The target was the IrrE N-terminal-like domain-containing protein from Ligilactobacillus salivarius.

Target sequence: MRDDIMSYLDNIAIDNNIRVIWEHFDPYTPPGSSYDDMCVVMNLDWHNKDELVFQYAHELSHIIRGDKTDLFFYNTLHNNKSGIEYQTNVIAVRLLVPFYCNDTDIKDINVYDFIDRYCIPRYLVDVATDEITKFFNDRNKNRHYILY

Starting binder sequence: MTDEELRALIKRIRKESKSSAEAHYRLVAVLETIQERGIPLSDDVLNAAKIAIVIEAHDAGIPMEPYFYLLR

Folding the sequences together gives this model.
């Protein structure tokens, strides 16, 4: 399961021409991204392995949204509640929703399971709810047209 | 040396070096000096230096194992 989500994110990186480097740092060194290098650098030795999925989605999202912040702008600062980091988190959640919704039986889908599974920050619960709802509304619309 | 000075130095080294290998070795020397002398700098800029070292090594095909001591 966790390997499947990482492969999903790897495919997003490939589709967006983003290079991903996994390296050994101190267990508390956060990941970073560089738009100029089209590159994400992840910490193989991060102290909480369950957080790697959301970190990866987050760093990919910096580059996907065209954030020209250099490699040295990363989200370790307490002021990460500025518009940039929040918008990046919205995109990161959006990237993960299709995988979660396709990988989870529809009867078991719920936002708190999604958040817990990928260690998504709890303050994003309303964002996650909205994105899951949009995913199924878009799917039902397409299915409606096809089935007629 | 301040956070701002290190950030500027990293950018200058990466921009002005003739190759990723040159940039890598110059960045390694900078971080070694900072660690040896105990220069007080924020974690943010130190992590930026570490990440830059890794990117340049990867671009140059330089193995990182000899430099793990700088990243920990």
């Amino acid at each position: 399961m966790r390997d499947d989500i990482m492969s999903y994110l790897d495919n997003i990186a490939i589709d967006n021409n983003i290079r991903v480097i996994w390296e050994h740092f101190d267990p508390y060194t956060p990941p970073g991204s560089s738009y100029d290098d089209m590159c994400v650098v992840m910490n193989l030795d991060w102290h909480n392995k369950d957080e790697l999925v959301f970190q990866y989605a987050h760093e990919l999202s910096h580059i996907i949204r065209g954030d020209k912040t250099d490699l040295f702008f990363y989200n370790t600062l307490h002021n990460n509640k500025s518009g940039i980091e929040y918008q990046t988190n919205v995109i990161a959640v959006r990237l993960l929703v299709p995988f979660y919704c396709n990988d989870t039986d529809i009867k078991d889908i719920n936002v708190y399971d999604f958040i817990d599974r990928y260690c998504i920050p709890r303050y994003l619960v309303d964002v996650a709810t909205d994105e899951i709802t949009k995913f199924f509304n878009d799917r039902n619309k397409n299915r409606h047209y096809i089935l007629y | 040396m301040t956070d701002e000075e290190l950030r500027a130095l990293i950018k200058r080294i990466r921009k002005e070096s003739k190759s990723s290998a040159e940039a890598h070795y110059r960045l390694v020397a900078v971080l070694e000096t900072i660690q040896e002398r105990g220069i007080p700098l924020s974690d943010d800029v130190l992590n930026a230096a570490k990440i830059a070292i890794v990117i340049e090594a990867h671009d140059a095909g330089i193995p990182m194992e000899p430099y793990f001591y700088l990243l920990r």

All complexes described here were modeled, and every binding outcome is a prediction drawn from those models, not a measurement.

Round 1 changed I to Y at position 51, in the binder's third helix, and was flagged as probably tighter than the starting design. The isoleucine had packed on target F25 and V41. The tyrosine kept those contacts, extended to T29, P31, G32 and F73, and hydrogen-bonded to the backbone of P30 and P31. A long ring with a polar tip seemed to suit a hydrophobic site edged by exposed backbone. This design became the incumbent.

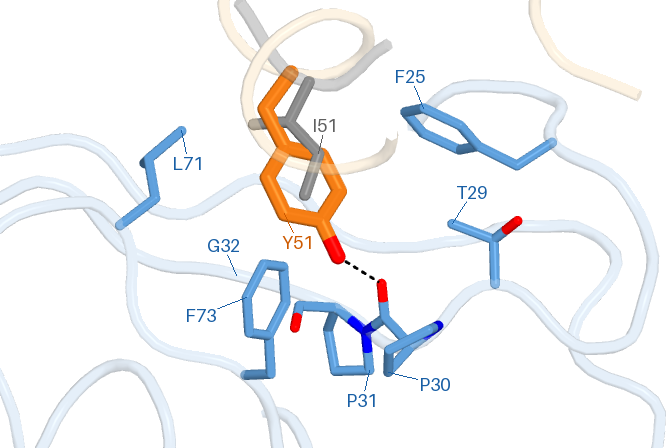
I to Y at binder position 51, with the old side chain in gray, the new one in orange, and target residues including F25, P30 and P31 in blue. In every panel, a dashed line is a polar contact in that particular model; some don't hold up in repeat predictions, and the text doesn't count them.

Round 2 combined Y to R at position 51 with I to T at position 55, on the same helix, and the predicted binding was looser than the incumbent's. R51 still reached target F25 and V41 and bonded to the P30 backbone, but lost the hydrogen bond to P31. The smaller T55 touched I21 instead of D37, C39 and V41. Either loss could have been responsible.

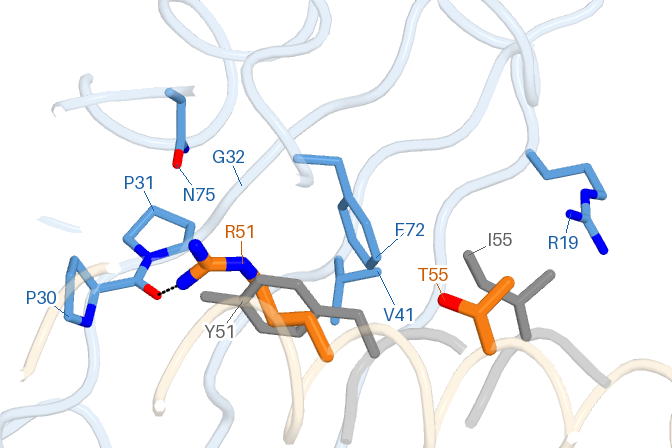
Y to R at position 51 and I to T at position 55, with target P30, P31, G32 and V41.

In round 3, R to Y at position 7, in the first helix, together with Y to M at position 51 yielded a binder expected to grip as firmly as the incumbent. Position 7 only grazed the target with either residue. M51 made no backbone hydrogen bonds but packed on target F25, P31, V41 and L71, suggesting that a long, flexible hydrophobic chain might stand in for the ring. Neither substitution was kept.

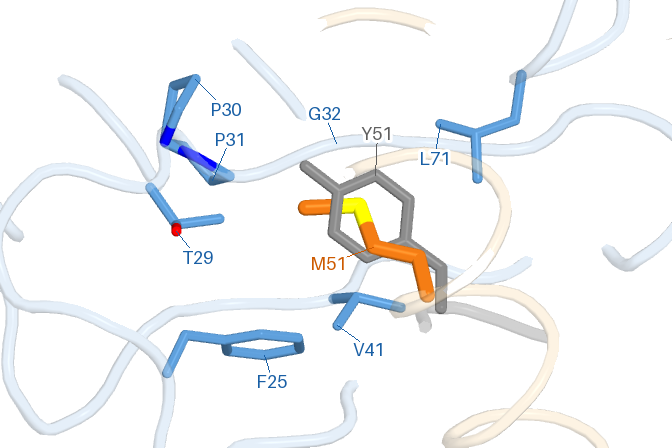
Y to M at position 51, with target F25, P31, V41 and L71.

With K to P at position 50 in round 4, the modeled interaction was undermined. Both residues only brushed target F25, but the backbone hydrogen bond to target D26 shifted from binder L71 to binder R72, which also bonded to T29. Proline lacks the amide hydrogen that a helix relies on, so it may have distorted the third helix right beside Y51.

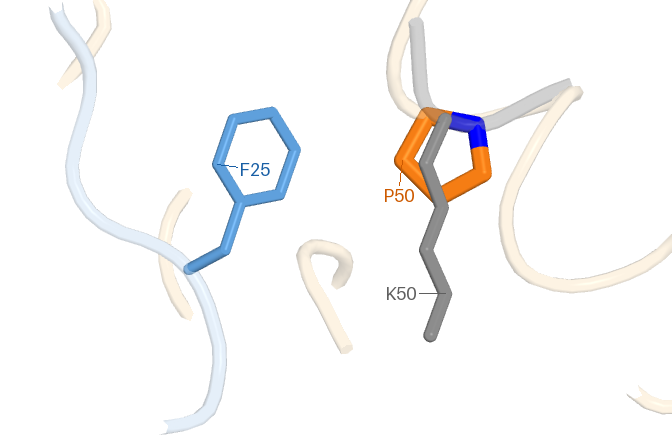
K to P at position 50, beside target F25.

Round 5, V in place of R at position 72, the binder's C-terminus, came out as probably indistinguishable from the incumbent. The arginine had hardly reached target D26, and the valine packed against it. A small contact at the end of the chain apparently mattered little, and R72 stayed.

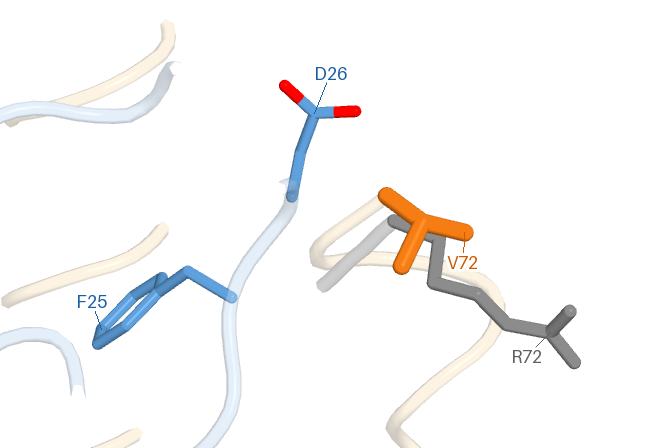
R to V at position 72, with target F25 and D26.

Round 6 paired R to L at position 14, in the first helix, with I to H at position 55, and the binder was predicted to bind far more loosely. R14 had formed a salt bridge with target D37, whereas L14 only skimmed target L71. H55 stayed on D37 and C39 but traded V41 for F72. Removing the charge partner of D37 while placing a more polar ring beside it was a plausible cause, though the substitutions were not tested separately.

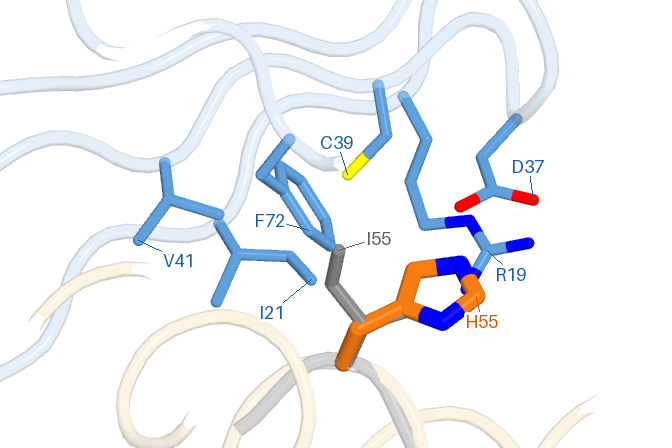
I to H at position 55, with target D37, C39, V41 and F72.

In round 7, H to Q at position 58, late in the third helix, gave a computed grip about as firm as the incumbent's. The glutamine packed on target I21 as the histidine had, and added a hydrogen bond to R19. Either polar residue appeared to serve, and H58 was retained.

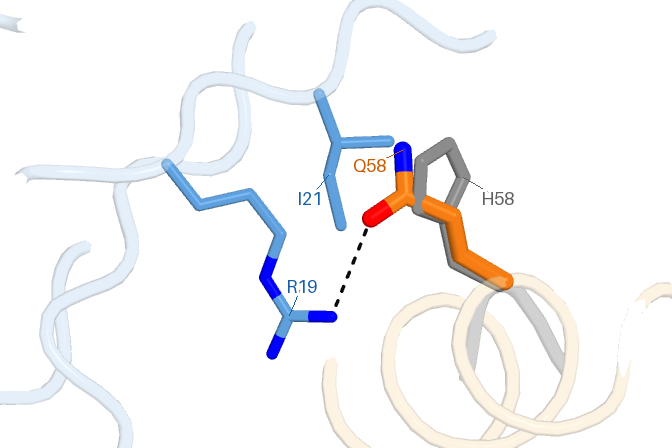
H to Q at position 58, with target R19 and I21.

After D to N at position 44 in round 8, the predicted interaction was undisturbed. The aspartate, near the start of the third helix, had rested on target F73, while the asparagine lay only loosely against N75 and T76. Neither the charge nor that contact seemed essential, and the incumbent stood.

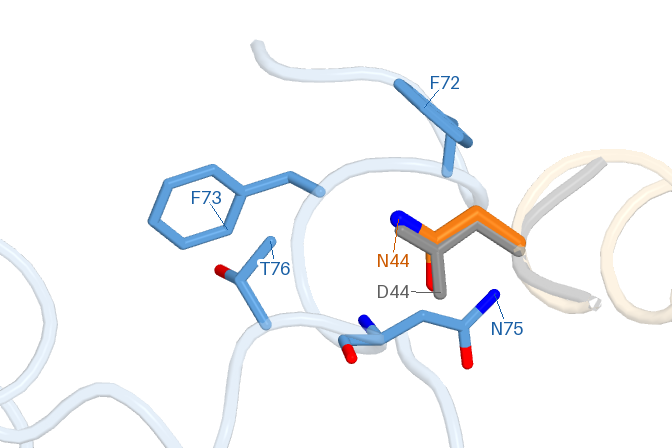
D to N at position 44, with target F73, N75 and T76.

Round 9 made I to Q at position 55 and F to M at position 68, in the binder's C-terminal loop, and was judged probably looser than the incumbent. Q55 held on to target D37 and C39 but exchanged V41 for I21. M68 packed on H24, as the phenylalanine had. A polar amide may have been a poor match for the surface around C39, although the loss of the ring at 68 could also have contributed.

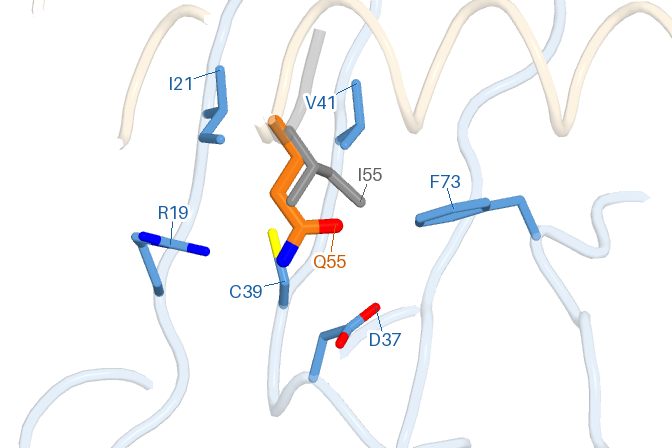
I to Q at position 55, with target I21, D37, C39 and V41.

As for N to Q at position 47 in round 10, the model had the binder holding the target more loosely. This third-helix side chain moved from target F73 to T29 and P30. The longer chain may have crowded the loop that Y51 bonded to, but the contacts alone did not explain the drop.

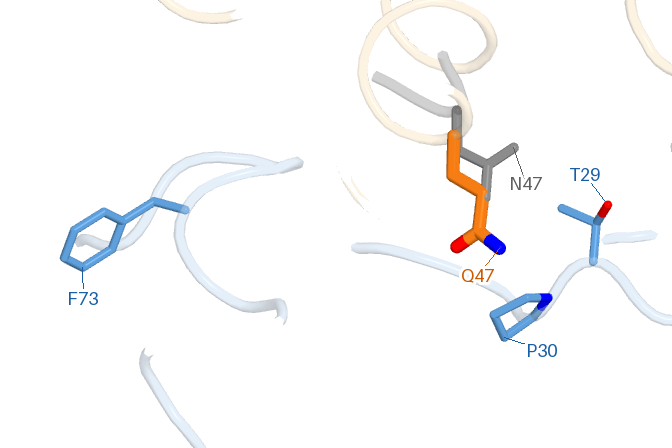
N to Q at position 47, with target T29, P30 and F73.

In round 11, K to P at position 50 plus L to F at position 71, in the C-terminal loop, produced a binder expected to grip far less firmly. P50 had no stable contact with the target. Binder L71 had packed on target F25 and paired its backbone with D26, but F71 gave up both for T29. Y51 also lost F25, G32 and its hydrogen bond to P31, and new first-helix contacts with target D70 and L71 evidently did not compensate. The drop exceeded that for proline alone, suggesting that the phenylalanine added to the disruption.

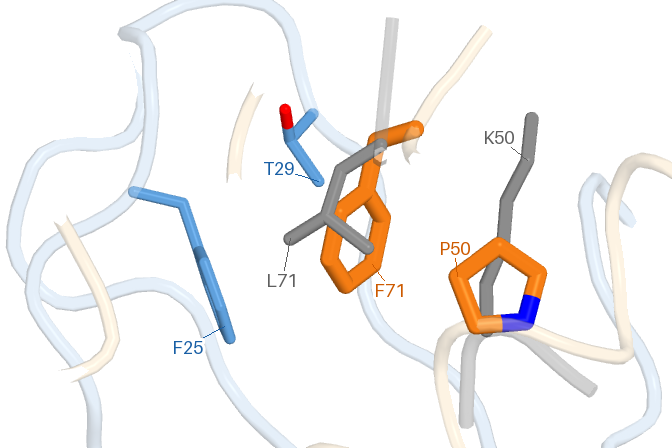
L to F at position 71 and K to P at position 50, with target F25 and T29 and the old binder laid onto the new pose.

Round 12 brought A to L at position 52 and I to Y at position 55, both in the third helix, and the modeled interaction was reinforced. A52 had made no lasting contact in the incumbent, whereas L52 reached target F72. Y55 packed on D37 and C39 but no longer on V41. The leucine may have filled a gap, and the tyrosine offered a broad face to a partly polar surface, but their shares could not be separated. Both were carried forward in the new incumbent.

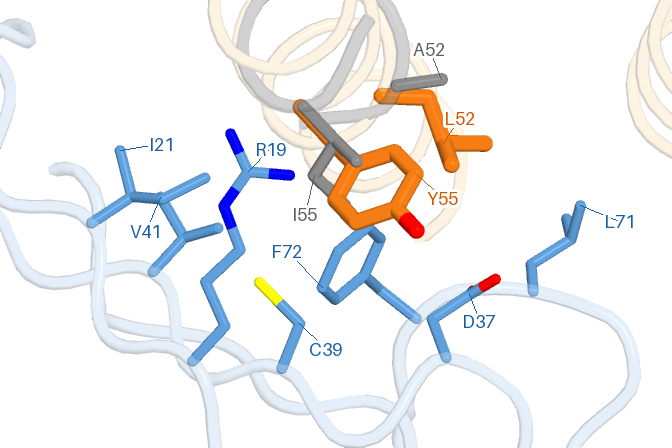
A to L at position 52 and I to Y at position 55, with target D37, C39, V41 and F72.

Round 13 tried N to Y at position 47 with M to R at position 64, in the C-terminal loop, and was flagged as probably looser than the incumbent. Y47 packed on target T29, P30 and F73 and bonded to the Y28 backbone, while R64 turned a packing contact with E23 into a salt bridge. However, Y51 lost F25 and its bonds to the P30 and P31 backbone, bonding to D37 instead. The new contacts seemed to come at the expense of a more valuable one, perhaps through crowding from position 47.

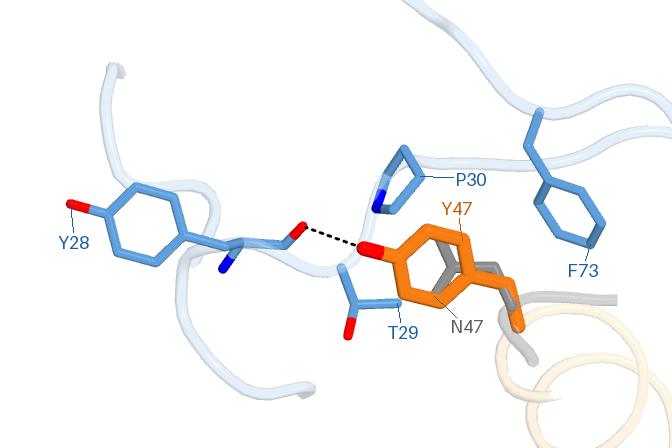
N to Y at position 47, with target Y28, T29, P30 and F73.

With K to R at position 50 in round 14, the binder was predicted to bind just like the incumbent. The lysine had packed on target F25, which the arginine only grazed. Unlike proline, arginine preserved the charge and suited a helix, which probably explained the tolerance. K50 remained.

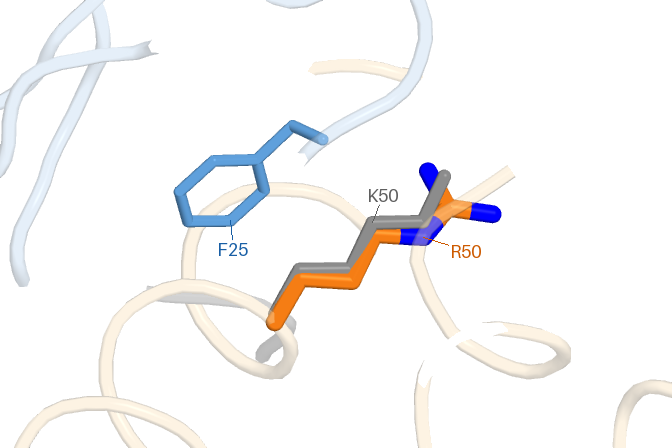
K to R at position 50, beside target F25.

In round 15, Y to L at position 51 and Y to I at position 55 yielded a weaker computed grip. L51 packed on target F25, G32 and V41 but lost P30, P31 and F72, along with the backbone hydrogen bonds. I55 regained V41, while binder D59 sat near the like-charged target D37. The short reach of leucine was a likely factor, though the paired change left that uncertain.

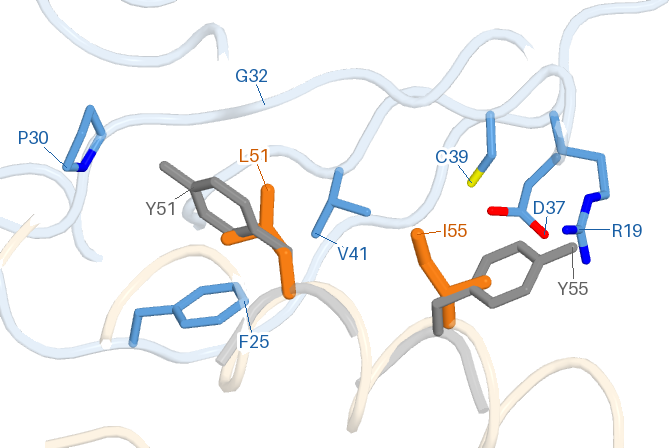
Y to L at position 51 and Y to I at position 55, with target F25, P30, D37 and V41.

Round 16, D to Q at position 44, left the predicted interaction essentially as it was. In this incumbent the aspartate packed on target Y74 and T76 and hydrogen-bonded to T76, whereas the glutamine made only glancing contact with N75. Small gains elsewhere, including a bond from binder K11 to the target D70 backbone, may have offset the loss. The substitution was not adopted.

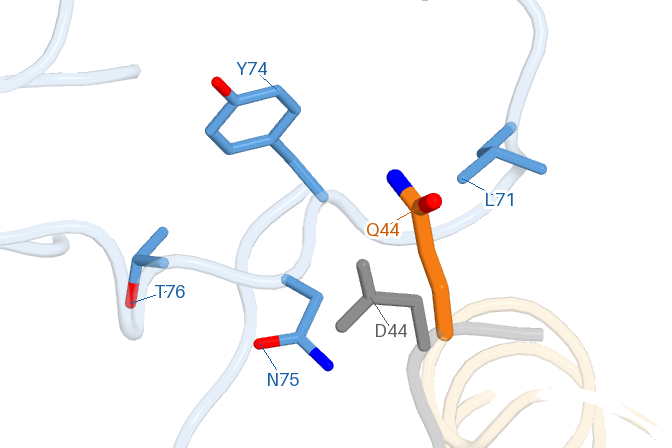
D to Q at position 44, with target Y74, N75 and T76.

In round 17, Y to V at position 51 was rated probably looser than the incumbent. The valine touched target F25, V41 and F73 but could neither reach P30, P31 and G32 nor supply the backbone hydrogen bonds. Made alone, this substitution supported the inference that reach mattered here: the short, branched isoleucine, leucine and valine all missed P31, which tyrosine and methionine contacted.

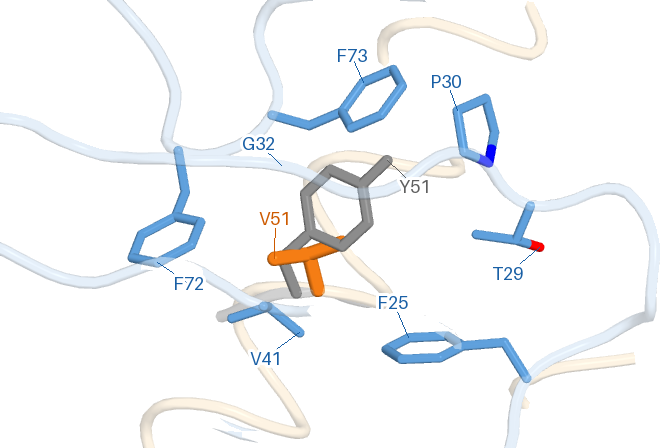
Y to V at position 51, with target F25, P30, G32 and V41.

For R to Y at position 7, made by itself in round 18, the modeled binding matched the incumbent's. Both side chains packed on target L71 and Y74, and the tyrosine added a hydrogen bond to D70. That bond brought no evident benefit, possibly because it had to compete with water, and R7 was kept.

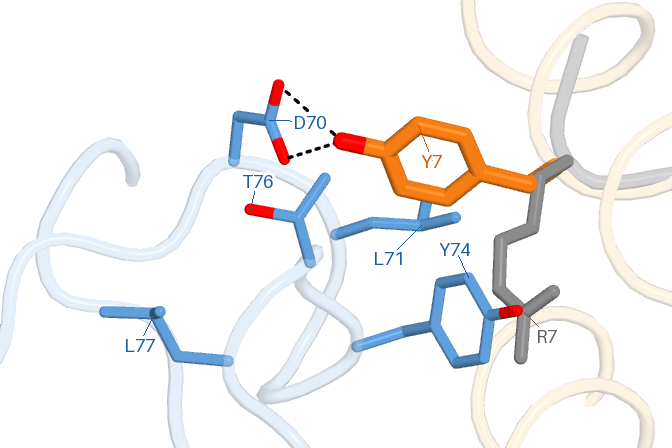
R to Y at position 7, with target D70, L71 and Y74.

Round 19 combined Y to L at position 55 with F to H at position 68, giving a binder expected to grip just as firmly as the incumbent. L55 covered target D37 and C39 as the tyrosine had. H68 stayed on H24 and replaced packing on E23 with a hydrogen bond. An aromatic ring at 55 therefore seemed dispensable, at least in this pairing. The incumbent was unchanged.

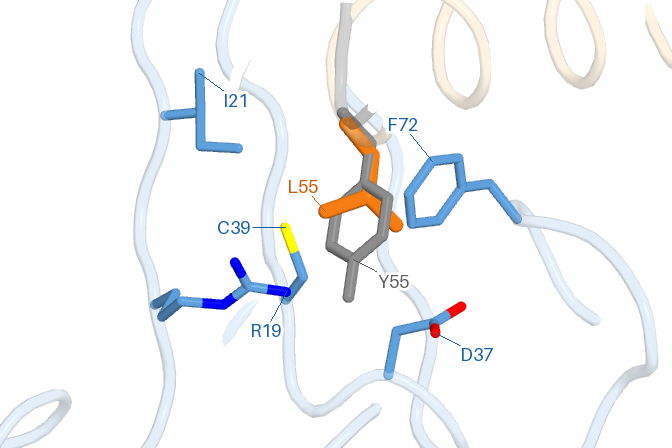
Y to L at position 55, with target D37, C39 and F72.

The best design overall was the one from round 12, carrying I to Y at position 51, A to L at position 52 and I to Y at position 55. It was predicted to bind far better than the starting design, with a confidently modeled interface.

Final binder sequence: MTDEELRALIKRIRKESKSSAEAHYRLVAVLETIQERGIPLSDDVLNAAKYLIVYEAHDAGIPMEPYFYLLR

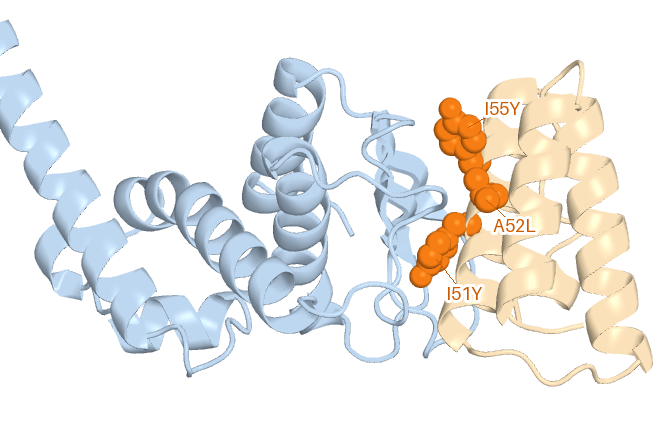
The whole final complex, with the target in pale blue, the binder in pale orange and the side chains that differ from the start as orange spheres.

The predictions favored an interface built on the binder's third helix. Position 51 did best with a long side chain spanning target F25, V41 and the P30 to G32 loop, with tyrosine also bonding to the loop's backbone and methionine a possible alternative. Leucine at 52, against target F72, was favored together with a large, mostly hydrophobic residue at 55, such as tyrosine or leucine, over D37 and C39. Around this core, the best model kept salt bridges from binder K11, R14 and D59 to target D70, D37 and R19, respectively, and held binder L71 against target F25 and D26, though none of these was tested alone. Positions 7, 44, 58 and 72 tolerated the replacements tried.

The predictions disfavored short, branched residues at 51, proline at 50 and side chains larger than asparagine at 47. On the weaker evidence of paired substitutions, they also argued against threonine, histidine or glutamine at 55, leucine at 14 and phenylalanine at 71, and against any new contact that pulled Y51 off the target's loop.